Sequence variants of a nanobody against a Fis family transcriptional regulator

The target is a Fis family transcriptional regulator from Gammaproteobacteria.

Target sequence: MKKTDKKHEKAIITALTKVCDQAMETFEGFQWLTHQVDFNDISRSIKVTCVFETRAQVSHFIGSPTGGEKRKEMSRLIQSELKPLGIQLQDSFKQIKFDSEEACLEEHQGKWNHRLGNL

Starting nanobody, numbered sequentially along the chain: DVQLVESGGGLVQPGGSLRLSCAASGFTLNDYLNGWFRQAPGKEREFIGAIFAGSTNTFYAVSEKGRFTISRDNSKNTLYLQMNSLRPEDTAVYYCAAGRVTSRDEDKFPYWGQGTLVTVSS

Folding the sequences together gives this model.
Amino acid sequence: MKKTDKKHEKAIITALTKVCDQAMETFEGFQWLTHQVDFNDISRSIKVTCVFETRAQVSHFIGSPTGGEKRKEMSRLIQSELKPLGIQLQDSFKQIKFDSEEACLEEHQGKWNHRLGNL
Amino acid sequence: DVQLVESGGGLVQPGGSLRLSCAASGFTLNDYLNGWFRQAPGKEREFIGAIFAGSTNTFYAVSEKGRFTISRDNSKNTLYLQMNSLRPEDTAVYYCAAGRVTSRDEDKFPYWGQGTLVTVSS
Repeated sequence: MKKTDKKHEKAIITALTKVCDQAMETFEGFQWLTHQVDFNDISRSIKVTCVFETRAQVSHFIGSPTGGEKRKEMSRLIQSELKPLGIQLQDSFKQIKFDSEEACLEEHQGKWNHRLGNL
Repeated sequence: DVQLVESGGGLVQPGGSLRLSCAASGFTLNDYLNGWFRQAPGKEREFIGAIFAGSTNTFYAVSEKGRFTISRDNSKNTLYLQMNSLRPEDTAVYYCAAGRVTSRDEDKFPYWGQGTLVTVSS
């Protein structure tokens, strides 16, 4: 990993930590989030996965792929924290995903590296 | 020099309680996400819970919710795991970890303690 990539990733993590702090207080069931990124094209490749405790919480959170107020609020929060870094998501619907610890436990024995895979 | 040192492990009876400590030196725990993991004999390492950088917000593995509590004392640069209602199945080596991450994925943590053994047995 290049020296500049480490600096960029540190900035992304700092920004996403602010998202976590706000999301823990705002969204019922939110636990943590993670990102995957190709530093050759950050804005196109960055994928943020927001993890909730249960499948039901995710279902209520996203209720409709196009209409959920809470989903839109989370997406806006993520984008607002990434924008000062020069990161503008190309397709936030595809680049911001929602998942649960319950689903990972049942489908991948709790192993997030297996469930998330590579970009 | 960066170091994490767990302490407080030992033998405890079923139903008992134990408090583990993880003292950090060479860096400030509050600047990192701090996590607890454990590895039972013959099993893969598993996540217990974590506390976010610069925050008191915590999250836990679903299986451990309600019995274990994570806290951090920034003045002592020390992470704690309070374990209550211990069962024989909790017998494991307990590790603390720290990383500049928001994820609980163990592959993302660069810093680990050596572990402290907890044995729950009558």

All structures here are computed, and every effect on binding reflects how a structure prediction model rates the interface, not a measurement.

The first step puts asparagine in place of the binder's Arg100, in CDR3, and scores level with the starting sequence. Arginine holds a positive charge close to the target's Lys10, while the neutral asparagine rests against that lysine. Any relief from repulsion may be offset at the binder's Thr102, which gains target Ile13 but loses Leu16, Thr17 and Cys20. The change is not kept.

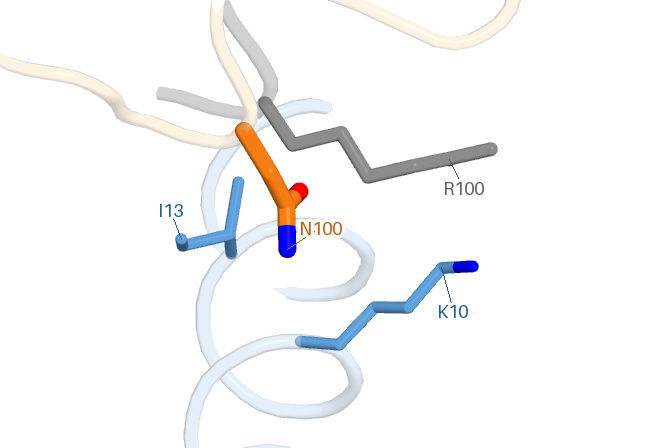
Asparagine (orange) in place of Arg100 (gray), with target Lys10 and Ile13 in blue. These views use one predicted model apiece and draw its polar contacts as dashes; the discussion ignores those that don't recur across predictions.

With glutamate in place of the same Arg100, the modelled interaction gets much stronger. The pose shifts, and Glu100 forms a salt bridge with target Lys6. The binder's Asp31 now pairs with target Lys10 and its Ala53 meets Ile13, although its Phe59 and Thr102 give up some contacts. Since removing the positive charge was not enough, the likely benefit is a negative charge facing this lysine-rich stretch. This variant becomes the parent sequence.

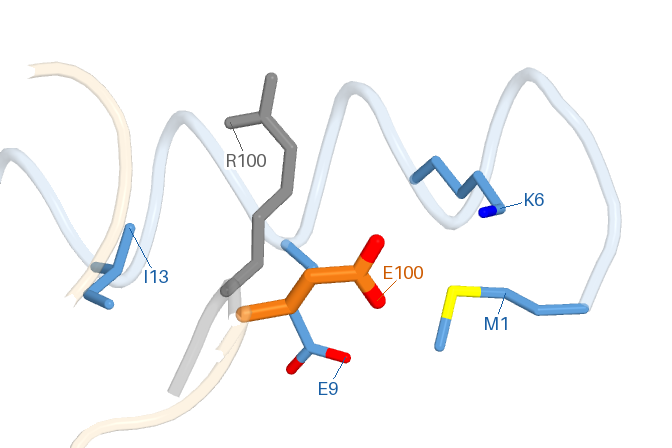
Glutamate in place of Arg100, with the earlier binder laid onto the new pose, near target Met1, Lys6, Glu9 and Ile13.

Valine in place of Thr58, in CDR2, leaves the prediction essentially unchanged. The two side chains are similar in shape and both only graze target Met24, so the hydroxyl seems to matter little. The parent sequence keeps threonine.

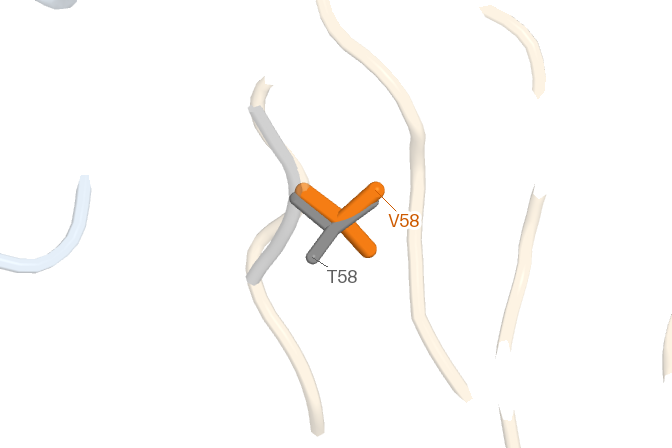
Valine in place of Thr58, with no target residue near enough to draw.

The next step combines serine in place of Val101 with glutamate in place of Pro110, both in CDR3, and comes out ahead in the prediction. Val101 lay against target Glu9 and His35, whereas the smaller serine just brushes Ile13. Position 110 has no stable contact in either form. The binder's Phe59 and Thr102 recover target Gln31 and Leu16, respectively, and its Glu100 settles against Lys10, while the contacts gained earlier by Asp31 and Ala53 disappear. The gain may come from this reseating, but it cannot be assigned to either change alone. Both enter the parent sequence.

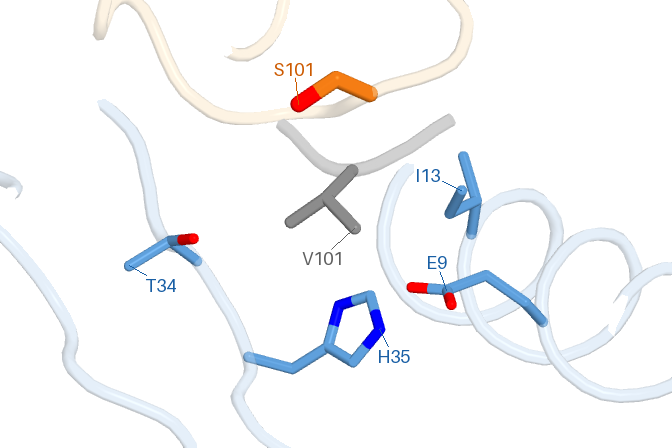
Serine in place of Val101, with target Glu9, Ile13, Thr34 and His35.

Threonine in place of Phe59, in CDR2, scores far below the parent sequence. The phenyl ring lay across target Gln31 and Trp32. Threonine hydrogen bonds to the side chain and backbone of Gln31 but no longer covers Trp32, and the binder's Arg104 loses its hydrogen bond to the backbone of target Gly110. The new polar bonds apparently cannot replace a broad nonpolar face, and Phe59 stays.

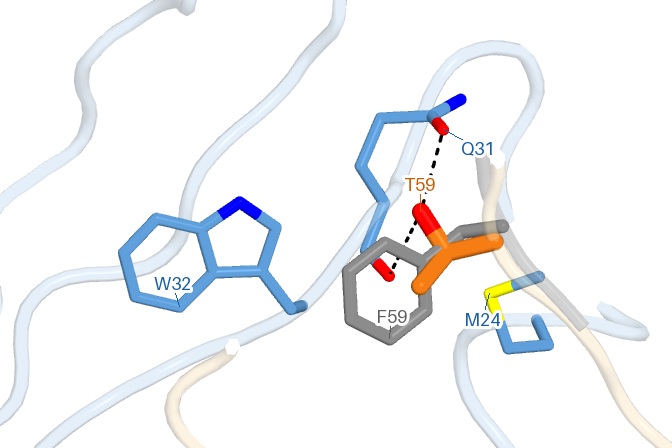
Threonine in place of Phe59, with target Met24, Gln31 and Trp32.

Serine in place of Asn34, in CDR1, together with aspartate in place of Glu100, in CDR3, ties with the parent sequence. Binder position 34 has no lasting contact before or after. Asp100 forms a salt bridge with target Lys10 and touches Ile13, which suggests that either acidic side chain suits this site. Neither change is carried forward.

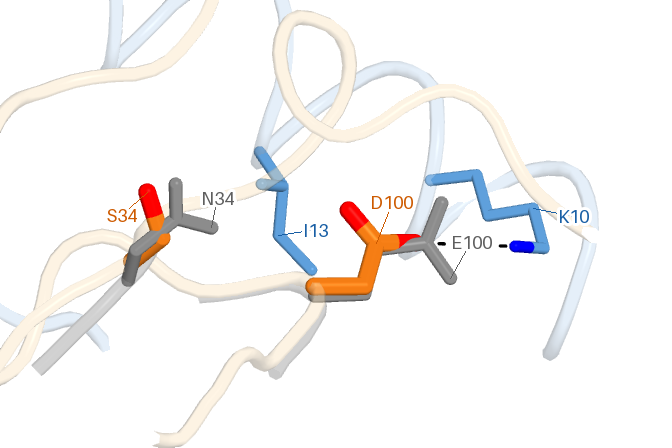
Aspartate in place of Glu100 and serine in place of Asn34, with target Lys10 and Ile13.

When valine in place of Thr58 is paired with tyrosine in place of Phe59, the modelled interaction gets weaker, and the pair is dropped. Val58 still skims target Met24, and Tyr59 keeps the ring's contacts with Gln31 and Trp32. Valine alone was neutral in an earlier parent sequence, so the added tyrosine hydroxyl is the likelier cause, though the contacts do not show why.

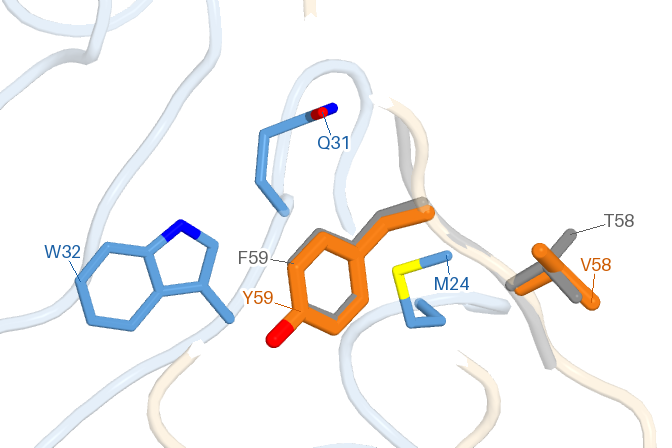
Tyrosine in place of Phe59 and valine in place of Thr58, with target Met24, Gln31 and Trp32.

A variant with leucine in place of Asn57, in CDR2, and alanine in place of Thr102, in CDR3, comes out far behind in the prediction. It cannot be placed reliably on the target, so only the old contacts offer clues. In the parent sequence, Asn57 hydrogen bonds to target Asp21 and leans on Met24. Thr102 nestles among target Leu16, Thr17, Cys20 and Leu33, between helix and strand, and hydrogen bonds to the Leu33 backbone. Both replacements remove a polar group, and alanine also fills less space, so either could be responsible. Both are discarded.

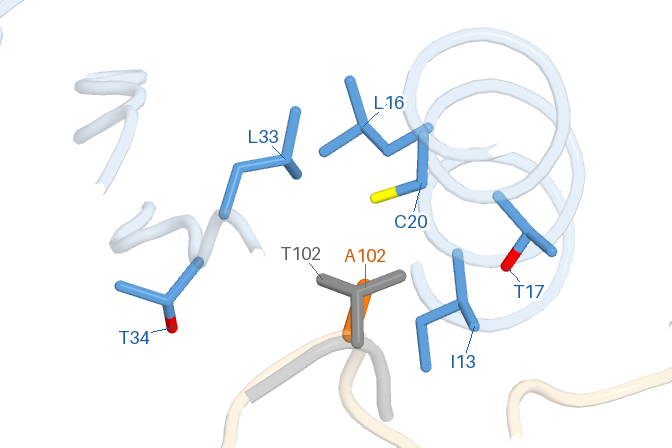
Alanine in place of Thr102, with target Ile13, Leu16, Thr17, Cys20, Leu33 and Thr34.

Glycine in place of Thr102 with arginine in place of Ser103 scores far below the parent sequence, and its position on the target is uncertain. Glycine removes the side chain that sat between helix and strand, while arginine brings bulk and charge where a small serine lay against target Trp32. The two effects cannot be separated, and neither change is kept.

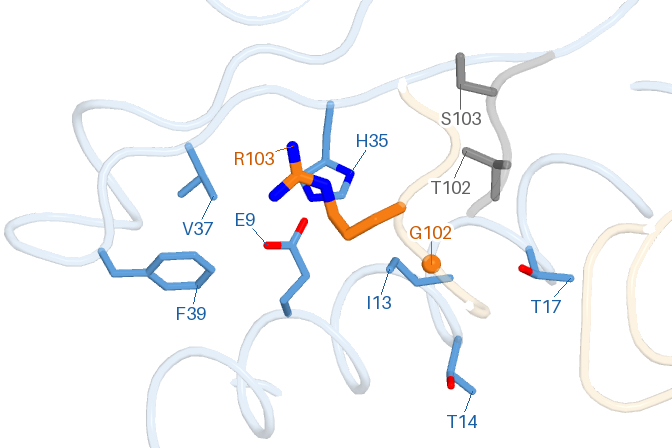
Glycine in place of Thr102 and arginine in place of Ser103, laid onto the earlier pose, with target Glu9, Ile13, Thr14, Thr17, His35, Val37 and Phe39.

Tyrosine in place of Asp107, in CDR3, makes no clear difference to the prediction. The aspartate's hydrogen bond to target Asn113 gives way to ring contact with the same residue, and the binder's Asp105 picks up a hydrogen bond to that asparagine's backbone. The exchange appears even, and the parent sequence stands.

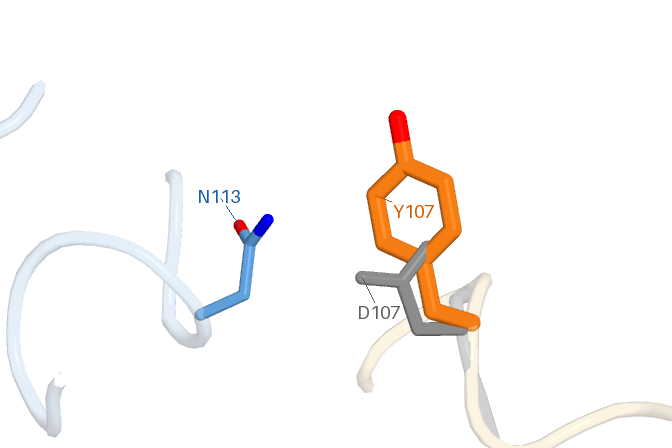
Tyrosine in place of Asp107, with target Asn113.

The following step places glycine in place of Glu100 and tyrosine in place of Lys108, both in CDR3, and comes out behind in the prediction. Glycine gives up the contact with target Lys10 and only just reaches Ile13. Tyr108 grazes target Thr34, where lysine had no regular partner. Loss of the negative charge would fit the other results at position 100, but the tyrosine may also contribute. The pair is set aside.

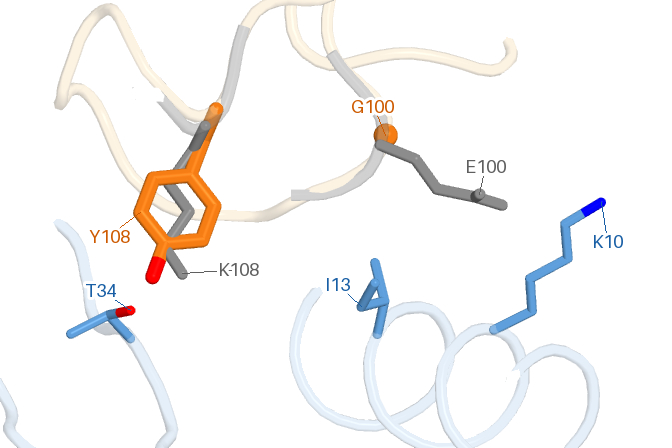
Glycine in place of Glu100 and tyrosine in place of Lys108, with target Lys10, Ile13 and Thr34.

With leucine in place of Arg104, in CDR3, the modelled interaction gets much weaker. Leucine still lies against target Trp32, but it cannot form arginine's salt bridge with target Glu101 or its hydrogen bond to the Gly110 backbone. The losses extend to CDR2, where Phe52 leaves target Cys20 and both Ser55 and Asn57 lose their hydrogen bonds to Asp21. New contacts from the binder's Arg45, Phe59 and Ser103 do not compensate. Arginine's charged tip probably helps hold the whole binder in position, and it is retained.

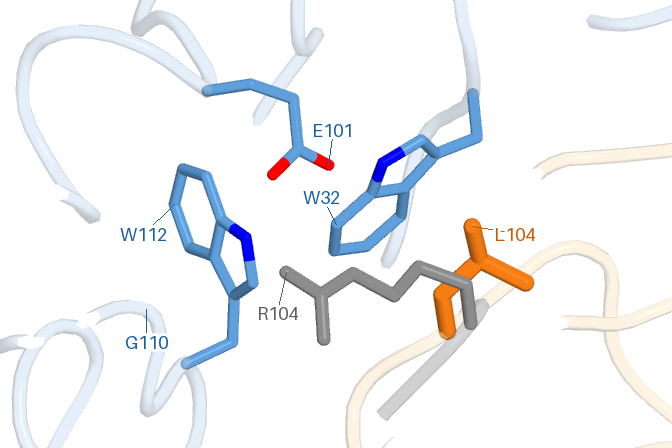
Leucine in place of Arg104, with target Trp32, Glu101, Gly110 and Trp112.

Serine in place of Asn57 scores on a par with the parent sequence. It preserves both the hydrogen bond to target Asp21 and the contact with Met24, so a smaller polar side chain seems sufficient at this CDR2 position. The parent sequence keeps asparagine.

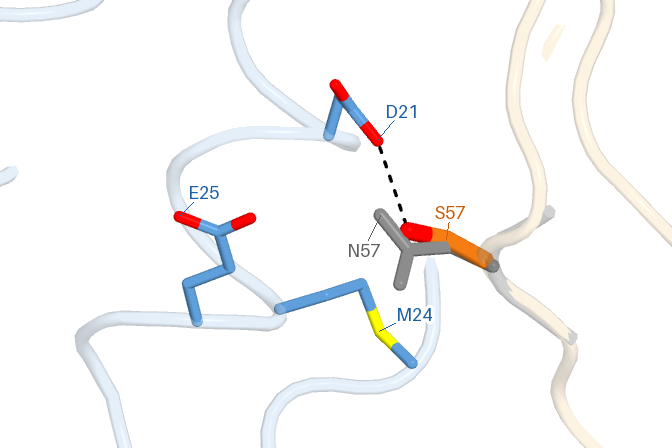
Serine in place of Asn57, with target Asp21, Met24 and Glu25.

Histidine in place of Phe59, combined with isoleucine in place of Ser101, falls far behind in the prediction and yields no dependable pose. Histidine offers target Gln31 and Trp32 a smaller, more polar ring, and isoleucine adds bulk where serine hardly reached Ile13. Either may disturb the fit, and neither is adopted.

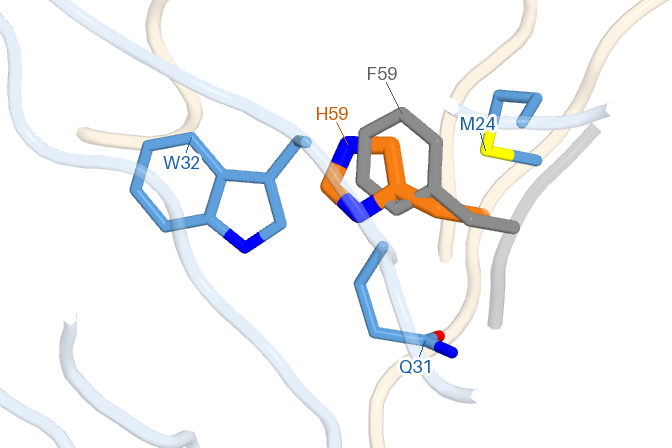
Histidine in place of Phe59, with target Met24, Gln31 and Trp32.

Serine in place of Phe52, in CDR2, scores below the parent sequence. The ring covered a hydrophobic patch formed by target Cys20, Met24 and Trp32, while serine makes only glancing contact with Asp21 and Met24. Leaving that patch uncovered is the probable cost, and Phe52 remains.

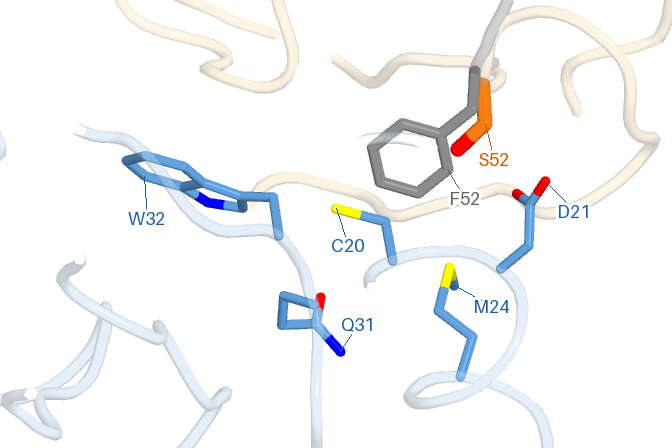
Serine in place of Phe52, with target Cys20, Asp21, Met24, Gln31 and Trp32.

With tyrosine in place of Thr102 and asparagine in place of Arg104, the modelled interaction gets far weaker, and no trustworthy arrangement of the complex emerges. Tyrosine may be too large for threonine's niche, and asparagine lacks the reach and charge to form a salt bridge with target Glu101. Their separate contributions are unknown, and both are rejected.

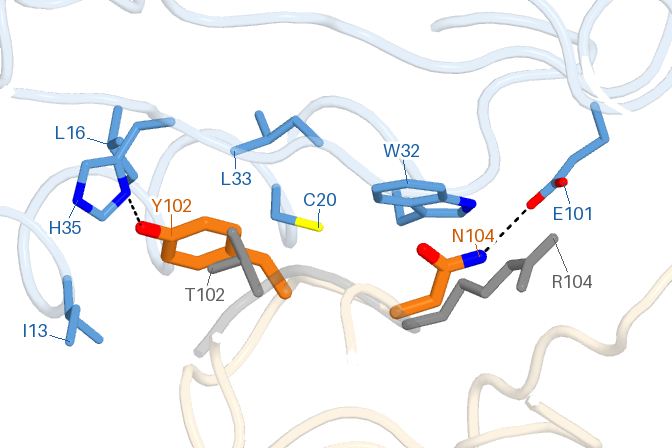
Tyrosine in place of Thr102 and asparagine in place of Arg104, with target Ile13, Leu16, Cys20, Trp32, Leu33, His35 and Glu101.

The best design overall carries glutamate in place of Arg100, serine in place of Val101 and glutamate in place of Pro110. It scores far above the starting nanobody, and its interface is predicted with confidence.

Final sequence: DVQLVESGGGLVQPGGSLRLSCAASGFTLNDYLNGWFRQAPGKEREFIGAIFAGSTNTFYAVSEKGRFTISRDNSKNTLYLQMNSLRPEDTAVYYCAAGESTSRDEDKFEYWGQGTLVTVSS

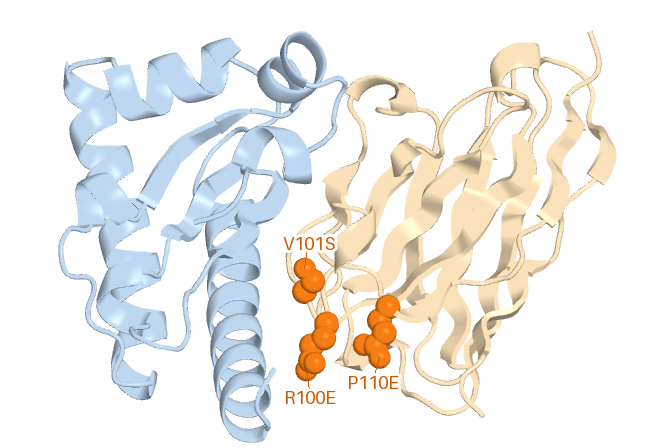
The whole final complex, with the target in pale blue, the binder in pale orange and the side chains that differ from the start as orange spheres.

Against this target, the predictions favor an acidic side chain at binder position 100, facing the target's Lys6 and Lys10, with aspartate apparently serving as well as glutamate. They favor phenylalanines at binder positions 52 and 59, covering the surface around target Trp32, and arginine at 104, which joins contact with that tryptophan to polar bonds with target Glu101 and Gly110. Threonine at 102 also appears to carry the interface, although it was only ever replaced alongside another residue. Likewise, serine at 101 and glutamate at 110 are supported only as a pair.

There is more latitude at binder position 57, where asparagine or serine can hydrogen bond to target Asp21, and at 58 and 107, which tolerate valine and tyrosine, respectively. The predictions argue against a positive charge at 100, smaller or more polar substitutes for either phenylalanine, and an uncharged residue at 104. More tentatively, they also disfavor shrinking or enlarging the side chain at 102.